Reshaping a minibinder against a Paenibacillus DUF3829 protein

The target is a DUF3829 domain-containing protein from Paenibacillus: MAATEPEKERAYWAMKDYIDSHLIEKVLSDYFENLGDGEQPVIPKDFDYKMRSFSTYKGSRTNKTELLDRSLSYVDKKPVFPTVDPIVIRMRPVINELKAALAEAYDYYEMKNYVDDNFAKGKELHVRIRQAWAAFYPIREEFSVAMRNLGTELRKAHLESYTSDKQDFRYSTLKLVVDAEAMSAELSRQGITADNVLDLDMNVFKPKYDVLVEDLKIVTQQYQVMVDKDSSDKYKYEKYVNAAKEVKAAASEMVERVNKQEKVEKVPSPNDYQYPSGTPEKFSSKVGSVASEYEHIF

The starting design is a 76-residue minibinder: MAELRAVMIVKRFMREFLGSPDFNPDEPDEEIKRKMEKRFGGFLPREREENGLSDEDVRRIIRVFDRRLERFLRSR

The predicted pose of the binder on its target:
């Protein structure tokens, strides 16, 4: 059975969002907030009162379980994604076991079956859920990395096959993302991190940086035309343009650090929640942001 | 379990921010972001000290916060 490449990619992105925003950030976190995250559940005296918030996710008519099943079915459809599809194959039985254990826990607590067995099944389900999570988490990490790499690969292929007017805004914004991602890949190829940023080979990196500078000039010139005409499109693209400026600024900070031969301080500030300026980690984070903004408008 | 603990910590922060007088849903996204990031910057060092969090724990919490902030603003 066949799908289009965009349909399959969208299904896998929807699955990633389901895993992150629903399964992990709502269902699992609510479960462990109520029962504790230790090997044994913590059963409070007023347990009945506390389980109400846990049960509301099961009763939703949002079709979230159907979304997961539909997305997983794409692994059997062409085109083949050679890196992502094997991970999804491995994920399927493990995420289904996690889902099944959570569904059983939901039913158990919603029906108050703990009254009947003095929490015996609840304790068994807690062990089962912890084991299923432990099996699932490393596969989810592989899936996240593989999806990021797939997105980069598909944007690069789209740029290479671009046949329309290479002066239009979609081309310019795609090119900037692809070129920024190539810069991030070059940092990885050289093994550059915050710890060794001064080892960056600027003979290789600087030409790529200069291309990014030109890409931003073109994007901002094209965007300024929209602003000057008071086009409604200016609101659609504003977040992308801001993210693109941040990519270039982060790259400039890194170039400046290397030029000045200023090491990154190893001890982070206790108040610092962001990557230090002039680091490959900060740059790569900003590249991820602009790629995300590109996908949200095109 | 470390990822789930980070998620629970960030969820607690988000509940506190959204229930605070600093949160005004009528403000532009950039102002809401600025206020949330400022408050998170004060929250994280206190959480680190109170719970003895490692550098790795802090990095997990930051990643979760950035992801949830982005998703919160986009859903508006």
């Amino acid at each position: 059975m066949a799908a289009t490449e965009p349909e399959k990619e969208r299904a896998y992105w929807a699955m990633k969002d389901y895993i992150d925003s629903h399964l992990i950030e709502k269902v699992l976190s609510d479960y462990f907030e109520n029962l504790g995250d230790g090997e044994q559940p913590v059963i409070p005296k007023d347990f009945d009162y506390k389980m109400r918030s846990f049960s509301t996710y099961k009763g939703s008519r949002t079709n979230k379980t159907e979304l997961l099943d539909r997305s997983l079915s794409y692994v059997d459809k062409k085109p083949v994604f050679p890196t992502v599809d094997p991970i999804v194959i491995r994920m399927r039985p493990v995420i289904n076991e996690l889902k099944a254990a959570l569904a059983e826990a939901y039913d158990y607590y919603e029906m108050k079956n703990y009254v009947d067995d003095n929490f015996a099944k609840g304790k068994e389900l807690h062990v089962r859920i912890r084991q299923a999570w432990a099996a699932f988490y490393p596969i989810r990490e592989e899936f996240s990395v593989a999806m990021r790499n797939l997105g980069t690969e598909l944007r690069k292929a789209h740029l290479e096959s671009y046949t329309s007017d290479k002066q239009d805004f979609r081309y310019s914004t795609l090119k900037l993302v692809v070129d920024a991602e190539a810069m991030s890949a070059e940092l990885s190829r050289q093994g550059i991190t915050a710890d060794n940023v001064l080892d960056l080979d600027m003979n290789v990196f600087k030409p790529k940086y200069d291309v990014l500078v030109e890409d931003l000039k073109i994007v901002t010139q094209q965007y300024q035309v929209m602003v000057d005409k008071d086009s409604s499109d200016k609101y659609k693209y504003e977040k992308y343009v801001n993210a693109a400026k941040e990519v270039k600024a982060a790259a400039s900070e890194m170039v400046e650090r290397v030029n000045k031969q200023e090491k990154v301080e190893k001890v982070p500030s206790p108040n610092d929640y962001q990557y230090p300026s002039g680091t490959p980690e900060k740059f790569s984070s900003k590249v991820g942001s602009v790629a995300s903004e590109y996908e949200h408008i095109f | 379990m470390a990822e789930l603990r980070a998620v629970m910590i960030v969820k607690r922060f988000m509940r506190e921010f959204l229930g605070s007088p600093d949160f005004n849903p009528d403000e532009p996204d950039e102002e809401i972001k600025r206020k949330m990031e400022k408050r998170f910057g004060g929250f994280l060092p206190r959480e680190r000290e109170e719970n003895g969090l490692s550098d790795e724990d802090v990095r997990r919490i930051i990643r979760v916060f950035d992801r949830r902030l982005e998703r919160f603003l986009r859903s508006r």

The site is mostly helical. The binder's first helix lies across a hydrophobic patch formed by target L28, F32 and W133, edged by the acidic E25, D30, E33 and D37. Its second and third helices gather around Y273 on a target loop, and the third also reaches target S21, E25 and H296. Every structure and outcome here is computed, and none has been checked by experiment.

Each candidate is built from, and compared with, the best design so far, called the template.

Q: What do the changes E3H/M8I/S75E do to complex formation?

A: Complex formation is predicted to be favoured. In the first helix, H3 keeps the glutamate's contact with target Y137 and adds W133, plausibly because a ring suits these aromatic neighbours. I8 covers target S29, F32 and E33 as methionine did, while position 75 makes no lasting contact either way. Elsewhere, binder K33 gains a salt bridge to target E246. The credit cannot be divided among the changes, and all three enter the template.

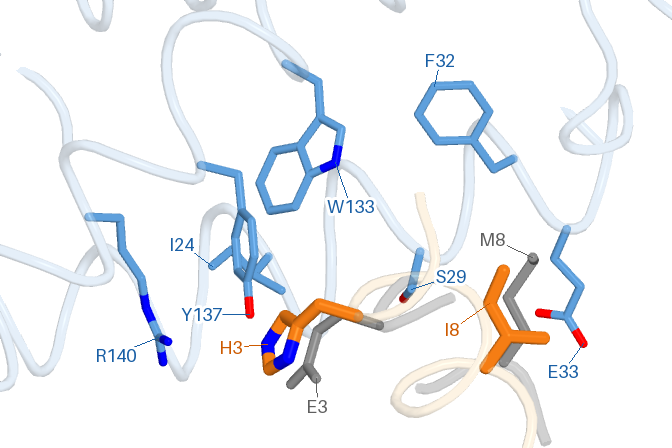
M8I and E3H beside target F32, E33, W133 and Y137, with old side chains in gray, new ones in orange and target residues in blue. Dashes in these pictures mark polar contacts in a single prediction; the discussion ignores those that don't recur across predictions.

Q: Does the K11I/E37I/F40V candidate still hold onto the target as well as before?

A: No, it is predicted to hold on less well. In the first helix, K11 has a hydrogen bond to target S29 and a salt bridge to D30, whereas isoleucine simply rests against E25. In the second, I37 and V40 still touch target Y273, but the hydrogen bonds from binder E37 to target Y273 and Q274 disappear. Losing these polar interactions may be the cost. The template stays.

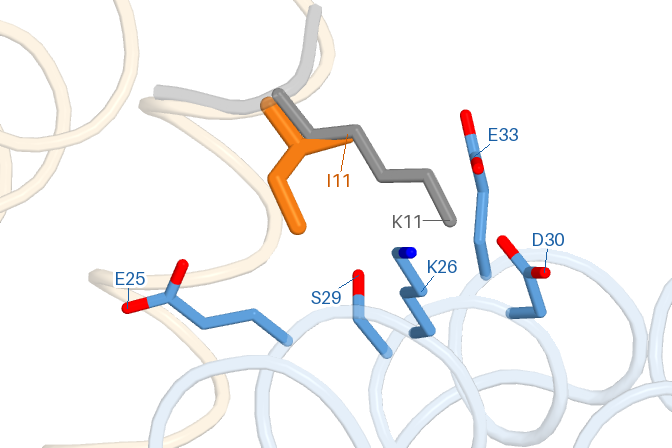
K11I with target E25, S29 and D30.

Q: How does K11E/R15L/F65I look for binding?

A: Poor; modelled binding deteriorates. E11 finds a salt bridge with target K26 but brings a negative charge close to E25. L15 gives up the arginine's salt bridge to target E33, and I65, in the third helix, loses the phenylalanine's contact with target Y273. Removing positive charge beside an acidic surface is a plausible cause, as is the lost aromatic packing. None of the changes is kept.

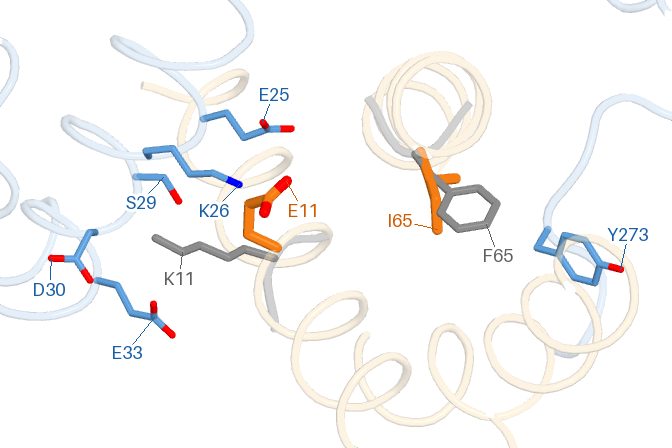
K11E and F65I with target E25, K26, D30 and Y273.

Q: Is binding gained or reduced with E70R?

A: Neither; it is predicted to be about the same. Both side chains reach from the third helix to form a hydrogen bond with target S289. Arginine removes a negative charge near target E293, which might seem helpful, but binder D66 also loses its packing against target Y273. The template keeps E70.

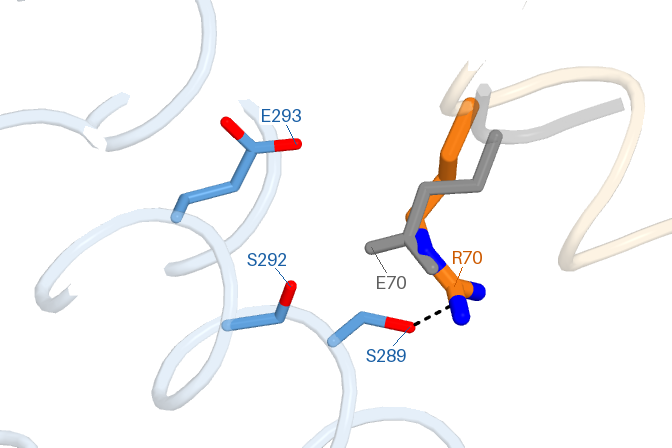
E70R near target S289, S292 and E293.

Q: What is the outcome of M1H for complex formation?

A: Complex formation is predicted to be strongly disfavoured. M1, in the loop at the binder's tip, lies against target F32 and D37. Histidine leaves them, forming hydrogen bonds to target R130 and W133 and leaning on the tryptophan, while binder H3 loses its own contact with that ring. The flexible, nonpolar methionine probably fits this edge of the patch better, and it stays.

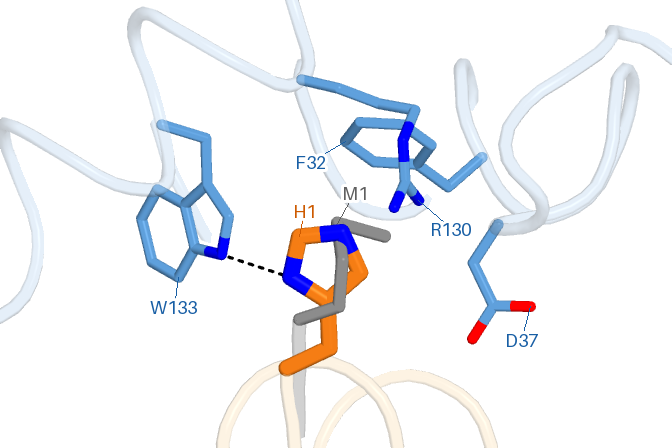
M1H among target F32, D37, R130 and W133.

Q: Does the L4Y candidate hold the target as well as the template does?

A: No, its predicted hold is far weaker. L4, in the first helix, sits against target L28, F32 and W133. Tyrosine keeps those neighbours and adds a hydrogen bond to target D37, but binder M1 loses its contacts with target F32 and D37. The larger, more polar side chain seems to crowd out the methionine, at a cost that new contacts elsewhere do not repay. L4 is retained.

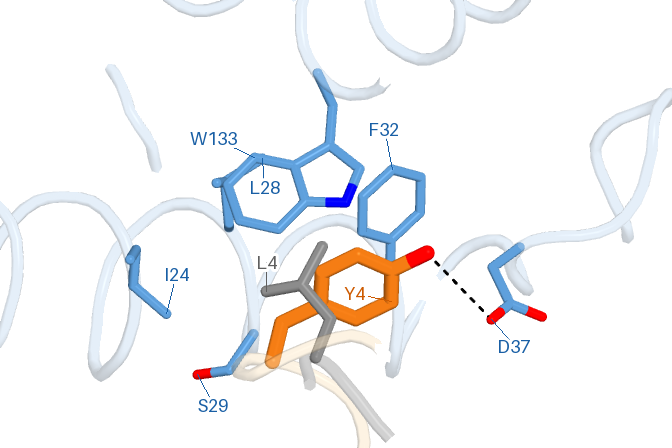
L4Y with target L28, F32, D37 and W133.

Q: How does binding look with E37T/L44Q/V58H?

A: Poor, with binding expected to weaken. T37 still touches target Y273 but lacks the longer glutamate's hydrogen bonds to Y273 and Q274. Binder L44 only grazes target P270 and N271, and Q44 makes no lasting contact. In the third helix, H58 loses the valine's packing against target P270. Every change gives up something at the same target loop, so none can be singled out. The template stands.

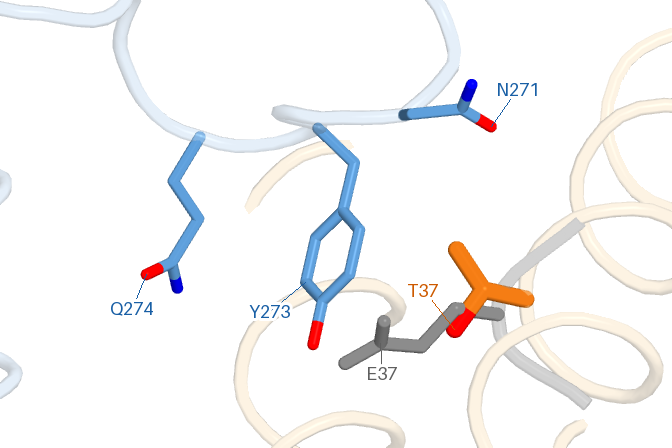
E37T beside target N271, Y273 and Q274.

Q: Does R48Y gain or reduce binding?

A: Neither; computed binding is essentially unchanged. R48, in the second helix, lies against target N271 and forms a hydrogen bond to it, while tyrosine finds no stable partner. That contact appears dispensable, but the change is not carried forward.

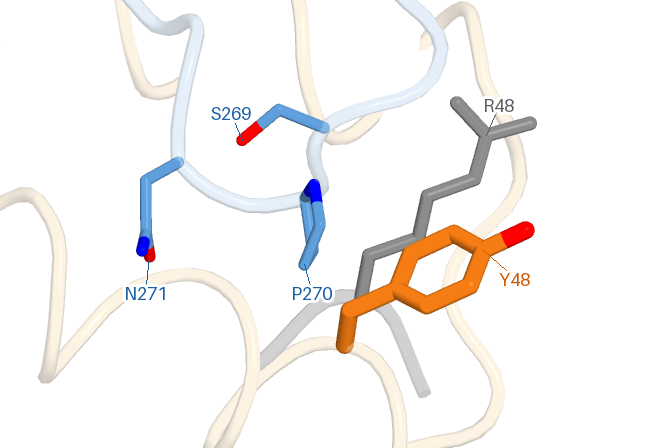
R48Y near target S269, P270 and N271.

Q: How does R68M affect complex formation?

A: The prediction is that complex formation is favoured. R68, in the third helix, forms a salt bridge with target E25, and methionine packs against that residue instead. Binder K11 also regains a hydrogen bond to the backbone of target E25. An exposed salt bridge competes with water, so covering the glutamate's carbon stem may be worth more here than pairing with its charge. M68 joins the template.

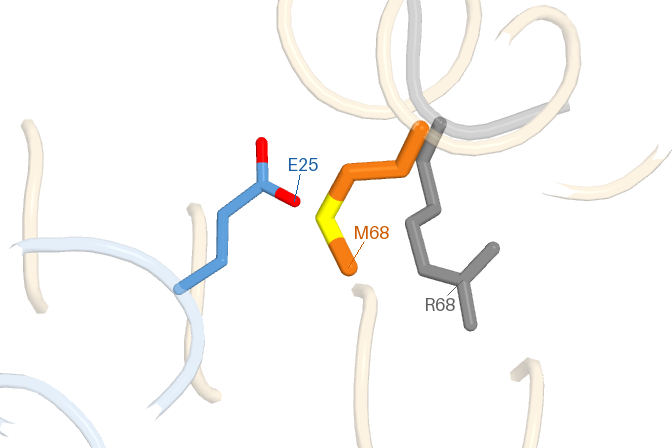
R68M next to target E25.

Q: With E30L, does the binder hold on as well as before?

A: Yes, about as well in the model. Binder E30, in the second helix, rests against target N242, and leucine only brushes N242 and E246. Such light contact probably buries little of the new nonpolar surface. The template is unchanged.

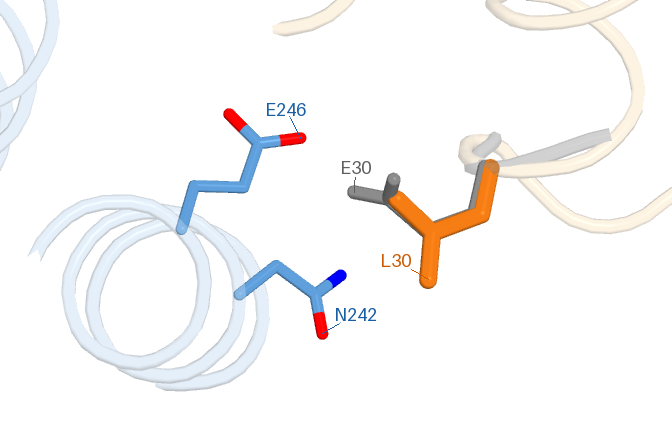
E30L with target N242 and E246.

Q: How does K11R/R12K/I62A look for binding?

A: Unremarkable, with predicted binding about the same. R11 keeps the salt bridge to target D30 and adds one to E33, while neither arginine nor lysine at position 12 engages the target steadily. In the third helix, I62 touches target Y273, and the smaller alanine touches both Y273 and Q274. The extra contacts bring no clear gain, and the candidate is set aside.

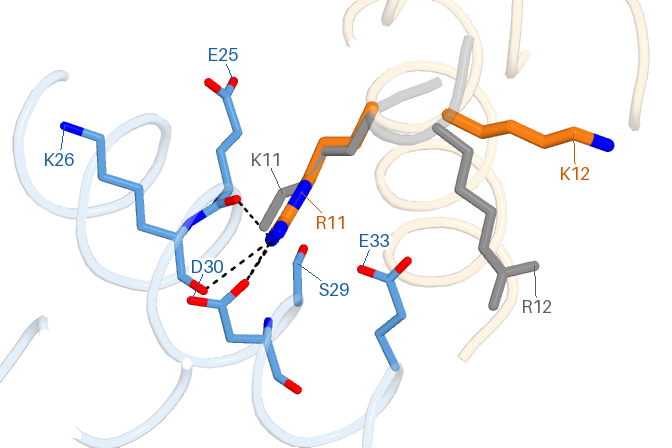
K11R and R12K with target E25, K26, S29, D30 and E33.

Q: Is binding gained or reduced with E30L/I62A/R71Y?

A: Gained, according to the prediction. Where binder E30 meets target N242, L30 now settles against E238, K239 and N242. A62 again adds target Q274 to its contact with Y273. In the third helix, Y71 keeps the arginine's contact with target S21 and drops its salt bridge to E25, which binder R67 takes up.

It is tempting to credit R71Y, since the other changes have appeared in neutral candidates. But it is never tested alone, and L30 packs more fully here, so the combination may matter. All three enter the template.

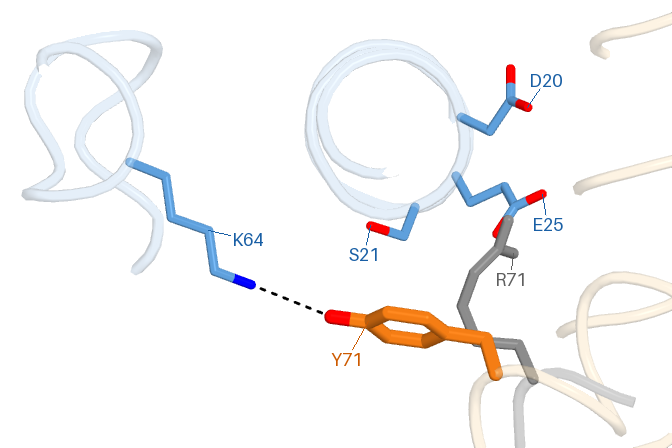
R71Y near target D20, S21 and E25.

Q: What does R12K do to complex formation?

A: It is predicted to leave complex formation largely unaffected. In this template, R12 reaches from the first helix to form a salt bridge with target E33, which lysine does not maintain. Binder R15 pairs with the same glutamate, perhaps making the loss easy to absorb. R12 remains.

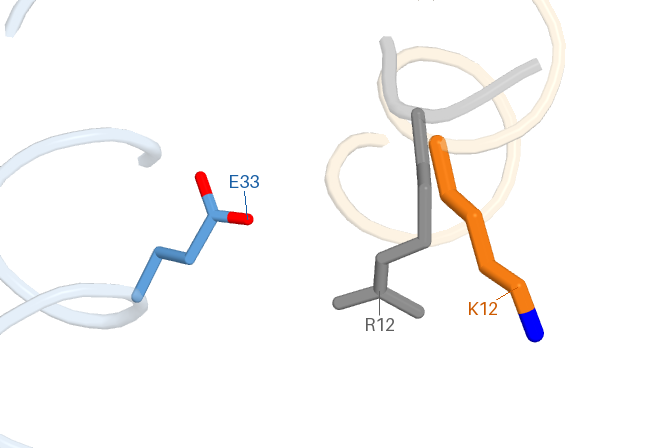
R12K beside target E33.

Q: Does the K11N candidate still hold onto the target as well?

A: Yes, it is expected to hold about as well. Asparagine keeps the lysine's hydrogen bonds to target S29 and the E25 backbone but loses the salt bridge to D30. This suggests that a positive charge is optional here when a hydrogen bond donor remains. The template keeps K11.

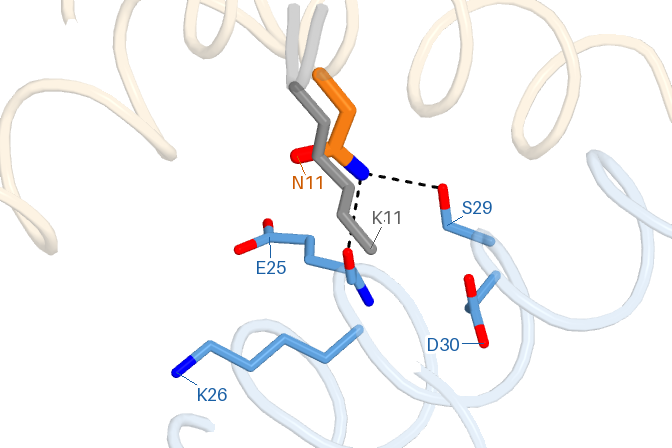
K11N with target E25, S29 and D30.

Q: How does A62F/M68A/R74F look for binding?

A: Very poor; predicted binding deteriorates sharply. All three changes lie in the third helix. F62 adds target Y275 to the alanine's contacts with Y273 and Q274, A68 loses the methionine's contact with target E25, and F74 stays against target H296 without the arginine's hydrogen bond. Binder L30 also slips away from target E238 and N242. Lost contacts or a shift forced by the bulkier F62 could be responsible, and the changes are dropped.

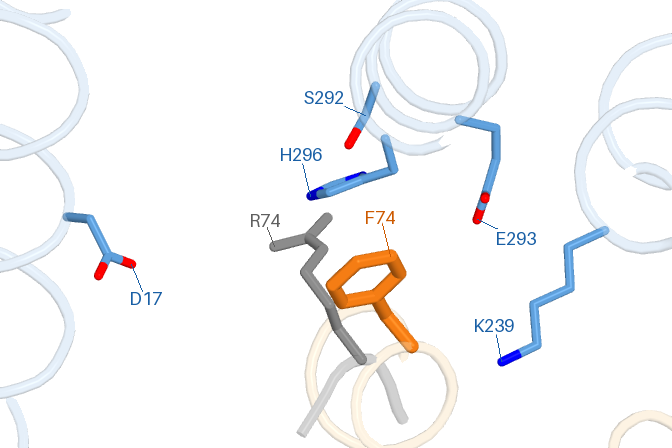
R74F near target S292, E293 and H296.

The best design overall carries E3H/M8I/E30L/I62A/R68M/R71Y/S75E. It is predicted to bind far better than the starting design, and its interface is modelled with confidence.

Its sequence is: MAHLRAVIIVKRFMREFLGSPDFNPDEPDLEIKRKMEKRFGGFLPREREENGLSDEDVRRIARVFDRMLEYFLRER

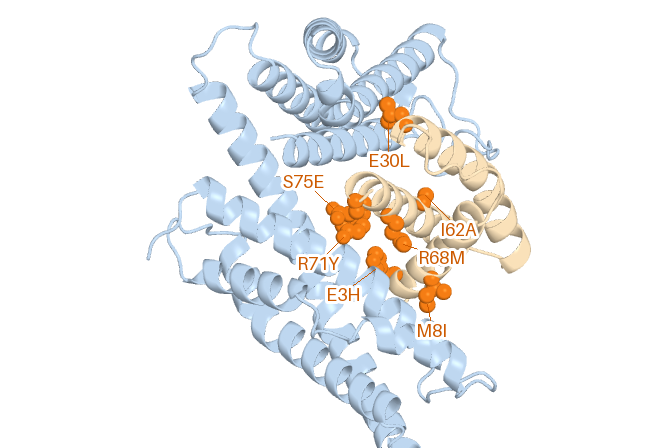
The whole final complex, with the target in pale blue, the binder in pale orange and side chains that differ from the start as orange spheres.

So what does this target want? At the hydrophobic patch around target L28, F32 and W133, the predictions favour nonpolar, non-aromatic side chains at binder positions 1 and 4, with H3 and I8 alongside. M1H and L4Y are the clearest changes to avoid: each adds hydrogen bonding, disrupts the contact between position 1 and target F32, and fares far worse.

Along the target's acidic helix, they favour methionine over arginine at binder position 68 and accept lysine, arginine or asparagine, all hydrogen bond donors, at 11. Candidates with isoleucine or glutamate at 11 do worse, though always with other changes. Salt bridges from binder positions 11 and 12 can each be spared.

Around target Y273, the favoured design places the aromatic F40 and F65, the small A62 and the hydrogen-bonding D66. Farther out, it sets L30 against target E238, K239 and N242, Y71 against target S21, and R74 in a hydrogen bond with target H296. The evidence here comes mostly from combined changes, but the predictions favour preserving this mix of packing and hydrogen bonds over stripping contacts from the target loop or swapping several polar partners for hydrophobic ones at once.